# Nanobody swaps against a DUF4258 domain

Our target was a DUF4258 domain-containing protein from Halobacteriovoraceae.

Target sequence: MGKPIRPTKKTDRELFRLINKMLSNGEYFFKRHAKSRQKDRAIRDLEVLDILEGKRNRNRHRNKRKDKYEIGNEDWNYCIEGNNLDKKKMRIIISFENGMIPIITVMWIE

Starting nanobody, numbered sequentially along the chain: DVQLVESGGGLVQPGGSLRLSCAASESILSNGAMAWYRQGPGEQRELVAVINRGGNPYYADSVKGRFTISRDNAKNMVYLLMSNLRPEDTAVYYCNRGVKDPWGQGTQVTVSS

In silico complex, binder last:
């Protein structure tokens, strides 16, 4: 069987490399919860994607303290933070599943 | 620029089936994931299904077990087979590589008796 061992967390280098590669290939989607948060909080898809891609003036970084594994998932949930162009700070929770990046939730912080 | 053209929509009774098609103007489809989205009246555009380059699909919960996404990379085509259609599936359906590409005009699906 070979489970219930938790998968190894990605290093920062591997995480950001895969984010950039997979986003450029369209290998992502926003889960319903993330879309609901975006509507309630006036967060746009492009703001989220610009942060995840590490566009200039976004200060993309990982918050390792927020990494979380839920039993049964293929990978960890990873926390990426950054700023929109108005310098508002955003937290984005993603994972990796079936060769895609589910964008699980988004929120303003501070 | 890549142009994506949706077709196959129409008026169908509840419980019916339709197959939507998405044609790309270039072979770019073989290099990435493709998705179907839909937008009902007064609603936000929502994801219906995604298929990656390797053919692995993801479905929104509202359509699991009823819809099948597939791709034919040689023909630059993506399909959405919709079965057991319900009135709440009424929407304009769009295909796209991701939200960054321009949206096409879509294809209207209307499920009504």
């Amino acid at each position: 069987m070979g489970k219930p061992i938790r998968p190894t967390k990605k290093t920062d280098r591997e995480l950001f490399r895969l984010i950039n590669k997979m986003l450029s290939n369209g290998e992502y989607f926003f889960k319903r919860h993330a879309k609901s948060r975006q509507k309630d909080r006036a967060i746009r898809d492009l703001e989220v994607l610009d942060i995840l891609e590490g566009k200039r003036n976004r200060n993309r970084h990982r918050n390792k303290r927020k990494d979380k594994y839920e039993i049964g998932n293929e990978d960890w949930n990873y926390c990426i933070e950054g700023n929109n162009l108005d310098k508002k700070k955003m937290r984005i929770i993603i994972s990796f599943e079936n060769g895609m990046i589910p964008i699980i939730t988004v929120m303003w912080i501070e | 620029d890549v142009q994506l053209v949706e077709s196959g929509g129409g008026l169908v009774q509840p419980g019916g089936s339709l197959r939507l098609s998405c044609a790309a103007s270039e072979s770019i489809l073989s290099n990435g994931a493709m998705a179907w989205y839909r937008q009902g009246p007064g609603e936000q555009r929502e994801l219906v299904a995604v298929i990656n380059r390797g053919g692995n699909p993801y479905y929104a919960d509202s359509v699991k077990g009823r819809f099948t996404i597939s791709r034919d990379n040689a023909k630059n085509m993506v399909y959405l087979l919709m079965s057991n259609l319900r009135p709440e599936d009424t929407a304009v359906y769009y295909c796209n590589r991701g939200v960054k590409d321009p949206w096409g005009q879509g294809t209207q699906v209307t499920v009504s008796s």

Every structure and binding outcome here was computed, and none was measured.

## 1. G32->V/V50->R/V99->W

We began with a swap in each CDR of the binder. G32 grazed the target's N25, V50 lay against its M100, and V99 rested on its D45.

The candidate ranked far worse than the parent, our running best, and had no reliable placement on the target. All three side chains grew, so crowding was plausible, but no one swap could be blamed.

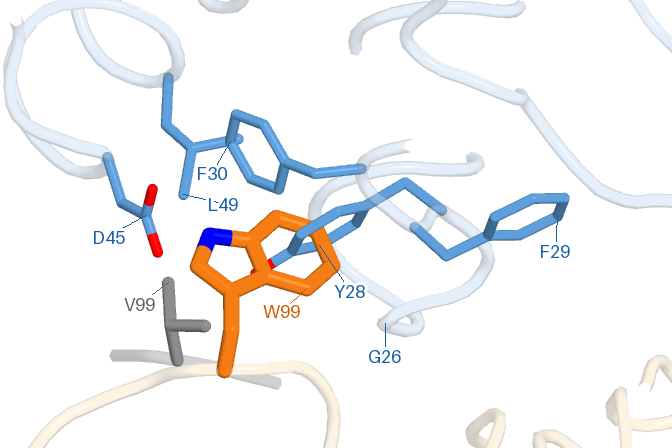
V99->W laid onto the parent's pose near target Y28, F30, D45 and L49, with the old side chain gray, the new orange and the target blue. Throughout, dashed lines are the polar contacts of just the one model drawn; the text follows the consensus of the predictions, so the two can differ.

## 2. R97->N

The binder's R97, in CDR3, only brushed the target's G26.

Predicted binding was much weaker, and the complex became uncertain. So faint a contact did not explain this; perhaps the arginine supported the loop's shape.

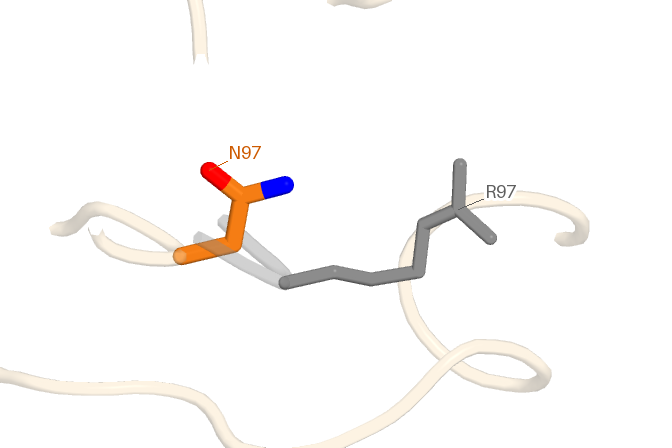
R97->N, with no target residue near enough to draw.

## 3. G32->R/V50->P/R53->P

Here the binder's G32 skimmed target N25, V50 met M100, and R53 in CDR2 lightly touched N25 and E27.

This candidate was predicted to bind better and became the parent. R32 hydrogen-bonded to the target's S24 backbone and leaned on N25. P50 covered F29 as well as M100, P53 settled against E27, and the binder's P57 gained a backbone hydrogen bond to target N98. Proline offers a compact nonpolar ring and restricts the backbone, which may have suited CDR2, though the gain belonged to the swaps as a group.

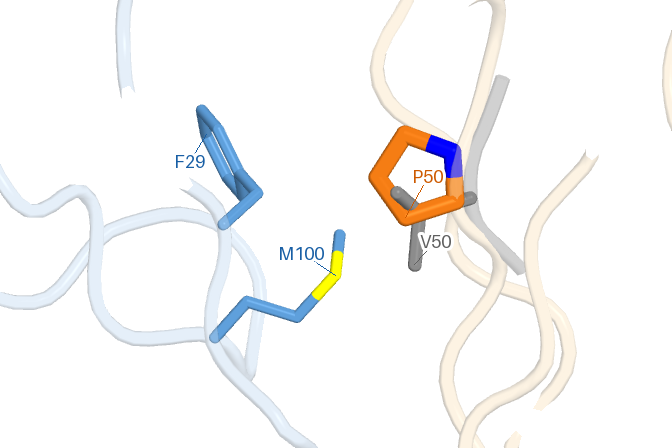
V50->P beside target F29 and M100.

## 4. N31->L/Y58->N/R97->K

In the new parent, Y58 of CDR2 lay against the target's F29 and K31. The binder's N31 and R97 made only glancing contact with target N25 and G26, respectively.

The candidate was far inferior by the score, with no trustworthy pose. Losing an aromatic ring beside F29 could have contributed, as could disturbing position 97 again.

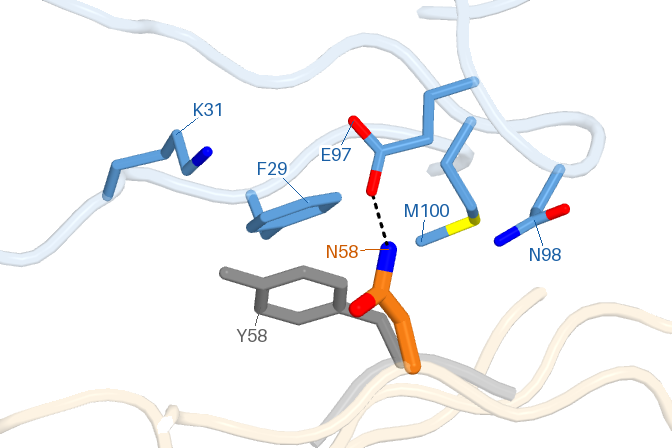
Y58->N near target F29, K31 and M100.

## 5. N52->D/N56->H/G98->L

The binder's N52 hydrogen-bonded to the target backbone at N98 and G99 and touched M100. Its N56 rested on target N98, while its G98, in CDR3, grazed Y28.

Predicted binding fell sharply, and no dependable complex emerged. Aspartate lacks asparagine's side-chain hydrogen-bond donor, a possible cost beside backbone carbonyls, but the other swaps clouded that reading.

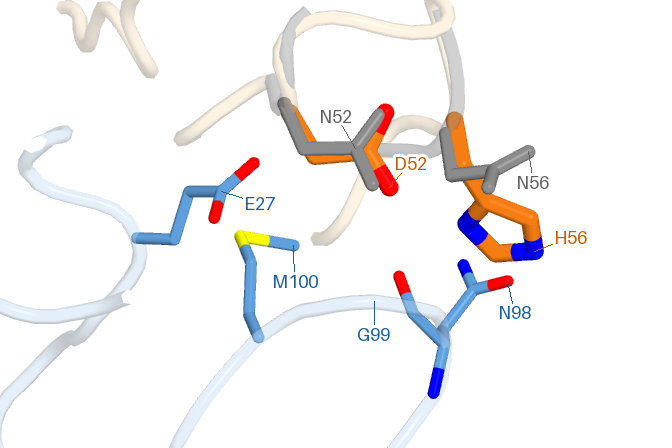
N52->D/N56->H laid onto the parent's pose near target N98, G99 and M100.

## 6. A33->S/P57->E/Y58->F

The binder's A33 shared a backbone-to-backbone hydrogen bond with target N25 and sat against E27. P57 bonded through its backbone to target N98, and Y58 touched F29 and K31.

This combination ranked much worse, and its placement was unresolved. Backbone bonds can survive a side-chain swap, so the trouble may have been altered loop shape or added polarity.

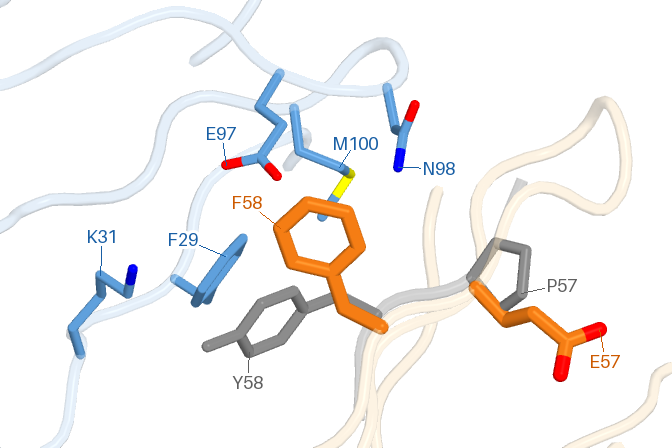
P57->E/Y58->F near target F29, K31 and N98.

## 7. G98->R

Next came a lone swap at the binder's G98, which scarcely reached target Y28.

The candidate was predicted to bind far more weakly, without a convincing pose. Glycine permits backbone angles that other residues resist, and CDR3 may have depended on that freedom.

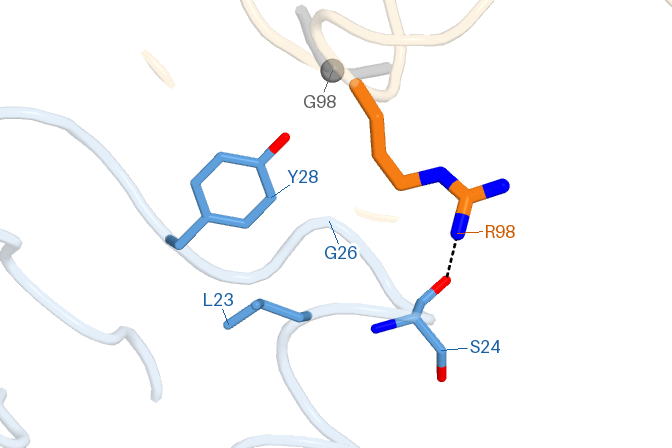
G98->R near target S24, G26 and Y28.

## 8. K100->R

The binder's K100, in CDR3, lay on the target's L49 and formed a salt bridge with E53, close to the like charge of K55.

Predicted binding was stronger, and the swap was carried forward. R100 bridged to both D50 and E53 and rested on L46, still near K55. Its neighbor V99 gained contact with target D45 and L49, while N52 lost its bond to the target's N98 backbone. Arginine's broad guanidinium group probably spanned the acidic face of this helix better than lysine's single amine.

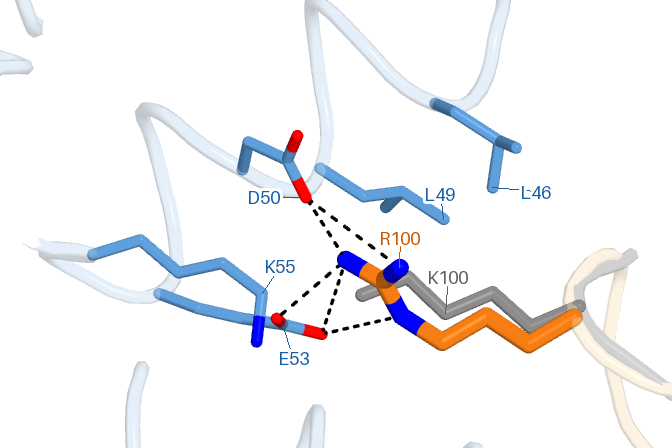
K100->R near target L46, D50, E53 and K55.

## 9. R32->Y/P50->V/P53->S

The binder's R32 bonded to the target's S24 backbone and touched N25. P50 covered F29 and M100, and P53 met E27.

The candidate ranked far below the parent. Y32 kept only N25, V50 kept only M100, and S53 hardly reached E27. The binder's P57 also lost its bond to target N98, and V99 left D45 and L49. This widespread loosening probably explained the drop.

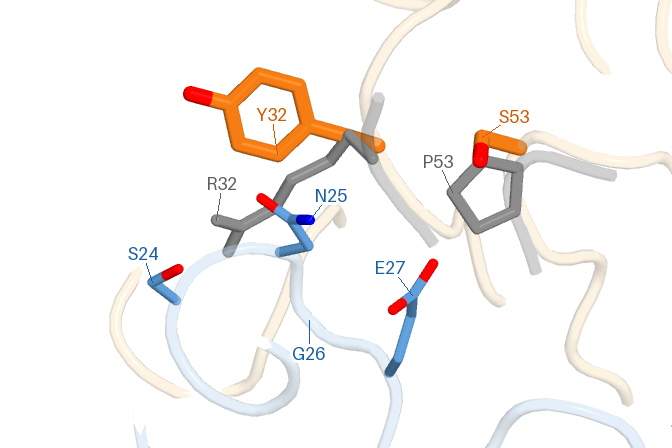
R32->Y/P53->S near target S24, N25 and E27.

## 10. R32->Y/Y58->F/V99->L

Again the binder's R32 engaged target S24 and N25, while Y58 lay on F29. V99 made a backbone hydrogen bond to target Y28 and touched D45 and L49.

The prediction was for much weaker binding. Y32 lacked the S24 bond, and F58 touched both F29 and M100. L99 met F30 and D45 but gave up the Y28 bond and L49. The added nonpolar contact apparently could not offset those losses.

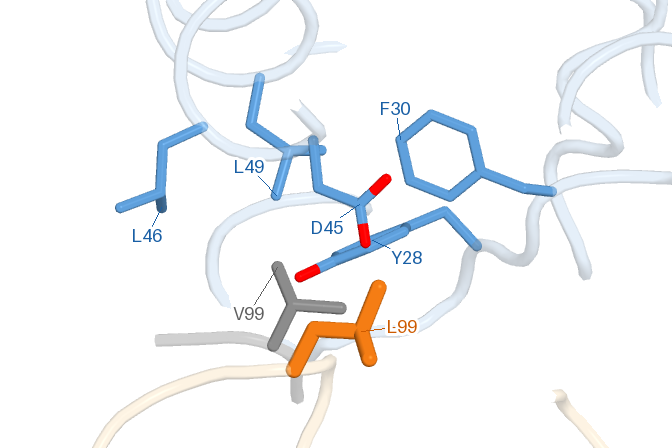
V99->L near target Y28, F30, D45 and L49.

## 11. G98->R

This swap returned, now with R100 next door but one. The binder's G98 still only skimmed target Y28.

Once more the candidate was predicted to bind far worse, with no reliable pose. The repeat strengthened the suspicion that the loop needed glycine's flexibility.

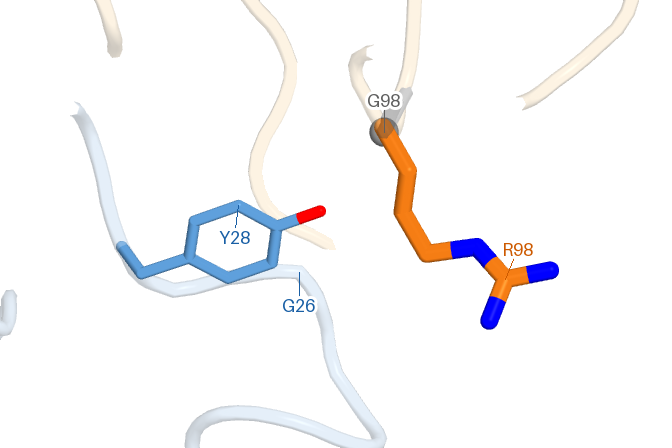
G98->R laid onto the parent's pose near target G26 and Y28.

## 12. R32->Y

This time the binder's R32, with its S24 backbone bond and N25 contact on the target, was swapped alone.

The candidate was greatly inferior by the score. Y32 still touched N25, but the S24 bond vanished, and the binder's V99 lost target L49. Arginine's flexible reach probably delivered a donor where the rigid ring could not. This swap alone might have accounted for much of the decline in candidates 9 and 10.

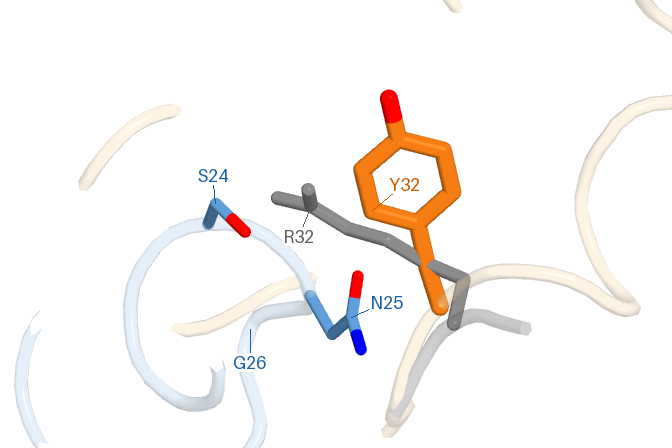
R32->Y beside target S24, N25 and G26.

## 13. N52->Q

The binder's N52 hydrogen-bonded to the target's G99 backbone and lay against M100.

With glutamine, predicted binding was far weaker. Q52 kept those interactions and pressed against G99, but the binder's P50 lost F29, P53 lost E27, and R32 moved its bond from S24 to the N25 backbone. One extra methylene seemed enough to push the neighbors out of position.

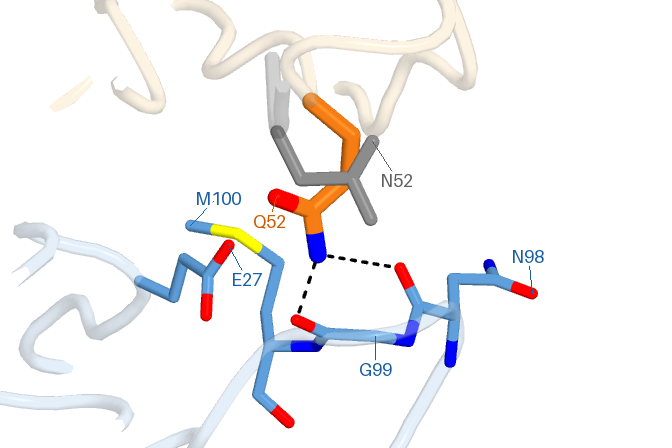
N52->Q near target N98, G99 and M100.

## 14. N31->H/A33->Y/P53->R

In CDR1, N31 brushed target N25, while A33 bonded backbone to backbone with N25 and touched G26 and E27. The binder's P53 also met E27.

This candidate ranked much worse. H31 found no steady partner, and R53 only grazed E27. Y33 spread over target G26, E27, Y28 and M100 and bonded to Y28's backbone, but the N25 bond disappeared. So did the bonds from binder R32 to S24 and V99 to Y28. Despite gains elsewhere, the bulkier residues likely shifted the fit.

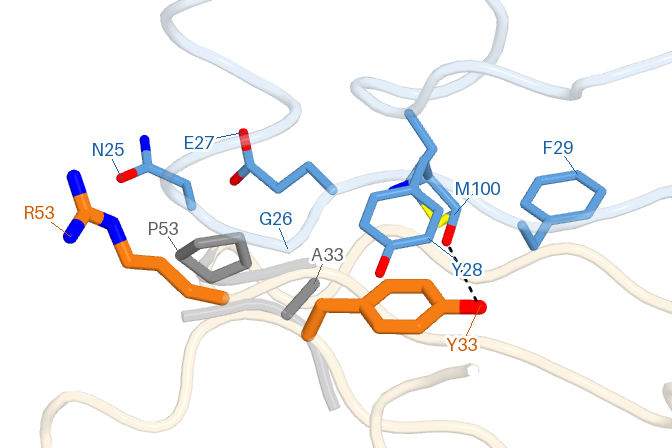
A33->Y/P53->R near target N25, E27, Y28 and M100.

## 15. Y58->N

The binder's Y58 rested against the target's F29.

The candidate was predicted to bind worse, though less drastically than candidate 4, which included this swap. N58 still reached F29, so the contact pattern alone gave no explanation. A small polar amide presumably made a poorer partner for phenylalanine than an aromatic ring did.

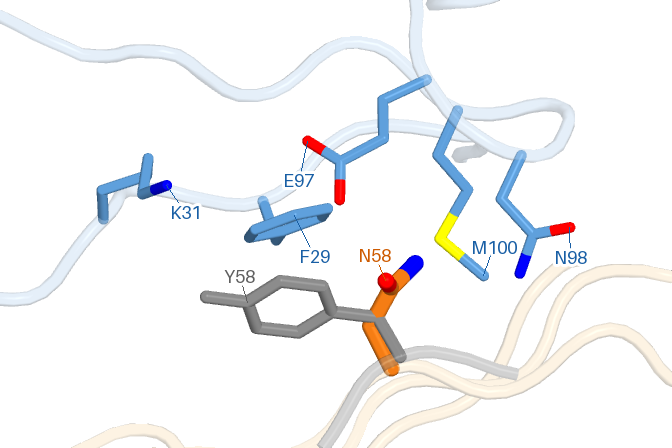
Y58->N near target F29, K31 and M100.

## 16. N31->G

The binder's N31 had only a marginal contact with target N25.

Predicted binding was essentially unchanged, and the parent stayed. G31 grazed N25 too, suggesting that the asparagine side chain contributed little.

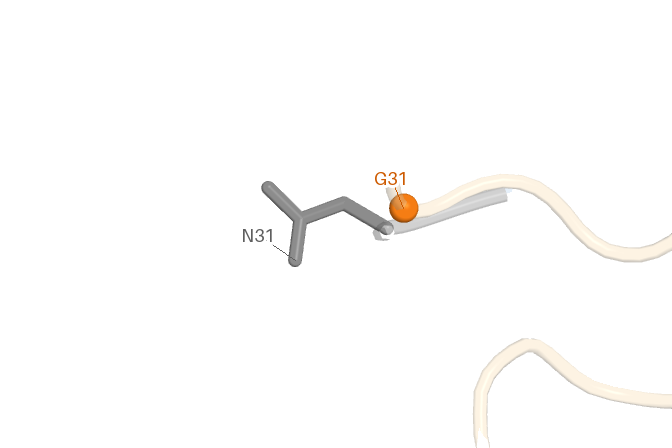
N31->G, with no target residue within drawing range.

## 17. P53->E/N56->G/G98->R

The binder's P53 lay on target E27, its N56 lay on target N98, and its G98 skimmed Y28.

The candidate ranked far worse. R98 did find a place, bonding to the target's S24 backbone and touching G26 and Y28, and binder D61 gained a salt bridge to the target's own R32. But E53 and G56 held no steady contacts, and P57 lost its bond to target N98. Repulsion between binder E53 and target E27 may have added to any strain in CDR3.

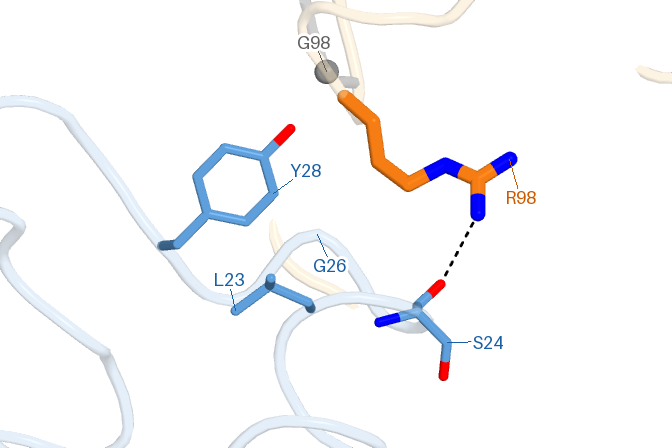
G98->R near target L23, S24, G26 and Y28.

## 18. R32->K/N52->K/V99->E

The binder's R32 held target S24 and N25, and N52 engaged G99 and M100. V99 bonded to target Y28 and touched D45 and L49.

Predicted binding was much weaker, and the pose could not be trusted. Glutamate beside the target's D45 may have been repelled, and lysine may have been too long at position 52, but the swaps could not be separated.

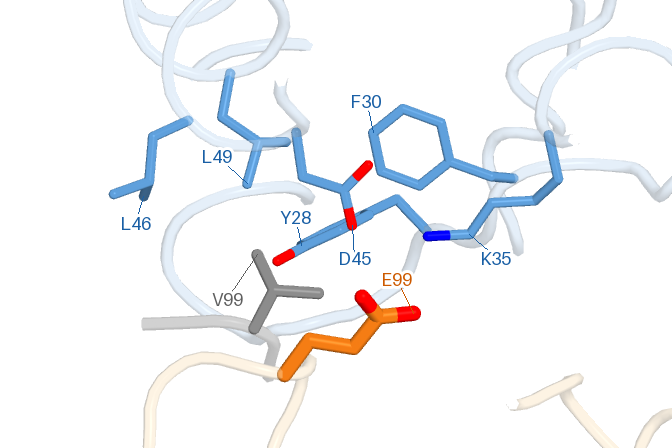
V99->E near target Y28, D45 and L49.

## The best design and what the target wants

Candidate 8 was the best, carrying G32->R/V50->P/R53->P/K100->R. It ranked far better than the start, with a confidently predicted interface.

Final sequence: DVQLVESGGGLVQPGGSLRLSCAASESILSNRAMAWYRQGPGEQRELVAPINPGGNPYYADSVKGRFTISRDNAKNMVYLLMSNLRPEDTAVYYCNRGVRDPWGQGTQVTVSS

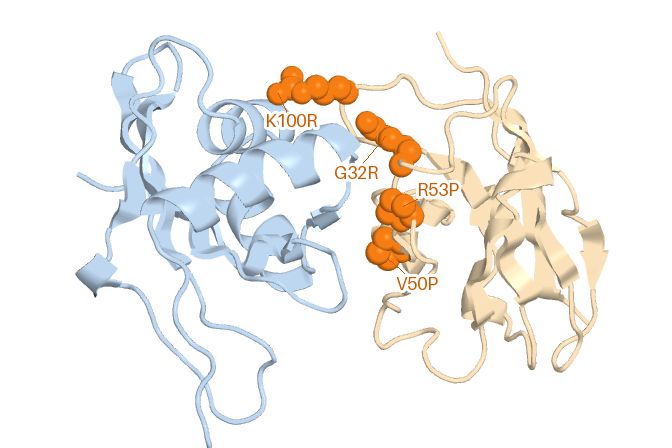
The final complex, with the target pale blue, the binder pale orange and the side chains changed from the start as orange spheres.

So what did the predictions favor? In CDR1, they favored arginine at 32, reaching the target's S24 backbone, and a small alanine at 33, bonded to the backbone of N25. Position 31 tolerated glycine.

Around the target's F29 and M100, they favored nonpolar cover from the binder's framework L47, P50 and aromatic Y58. A short amide at 52 suited the target's G99 backbone, while P53 met E27, and N56 and P57 held N98. The prolines at 50 and 53 were supported only in combination.

In CDR3, they favored keeping R97 and G98 despite their faint contacts, with valine at 99 against target D45 and L49 and arginine at 100 bridging D50 and E53.

The clearest things to avoid, by these predictions, were tyrosine at 32, glutamine at 52, asparagine at 58 or 97, and arginine at 98. Acidic side chains facing target E27 or D45 were also suspect, although they appeared only alongside other swaps.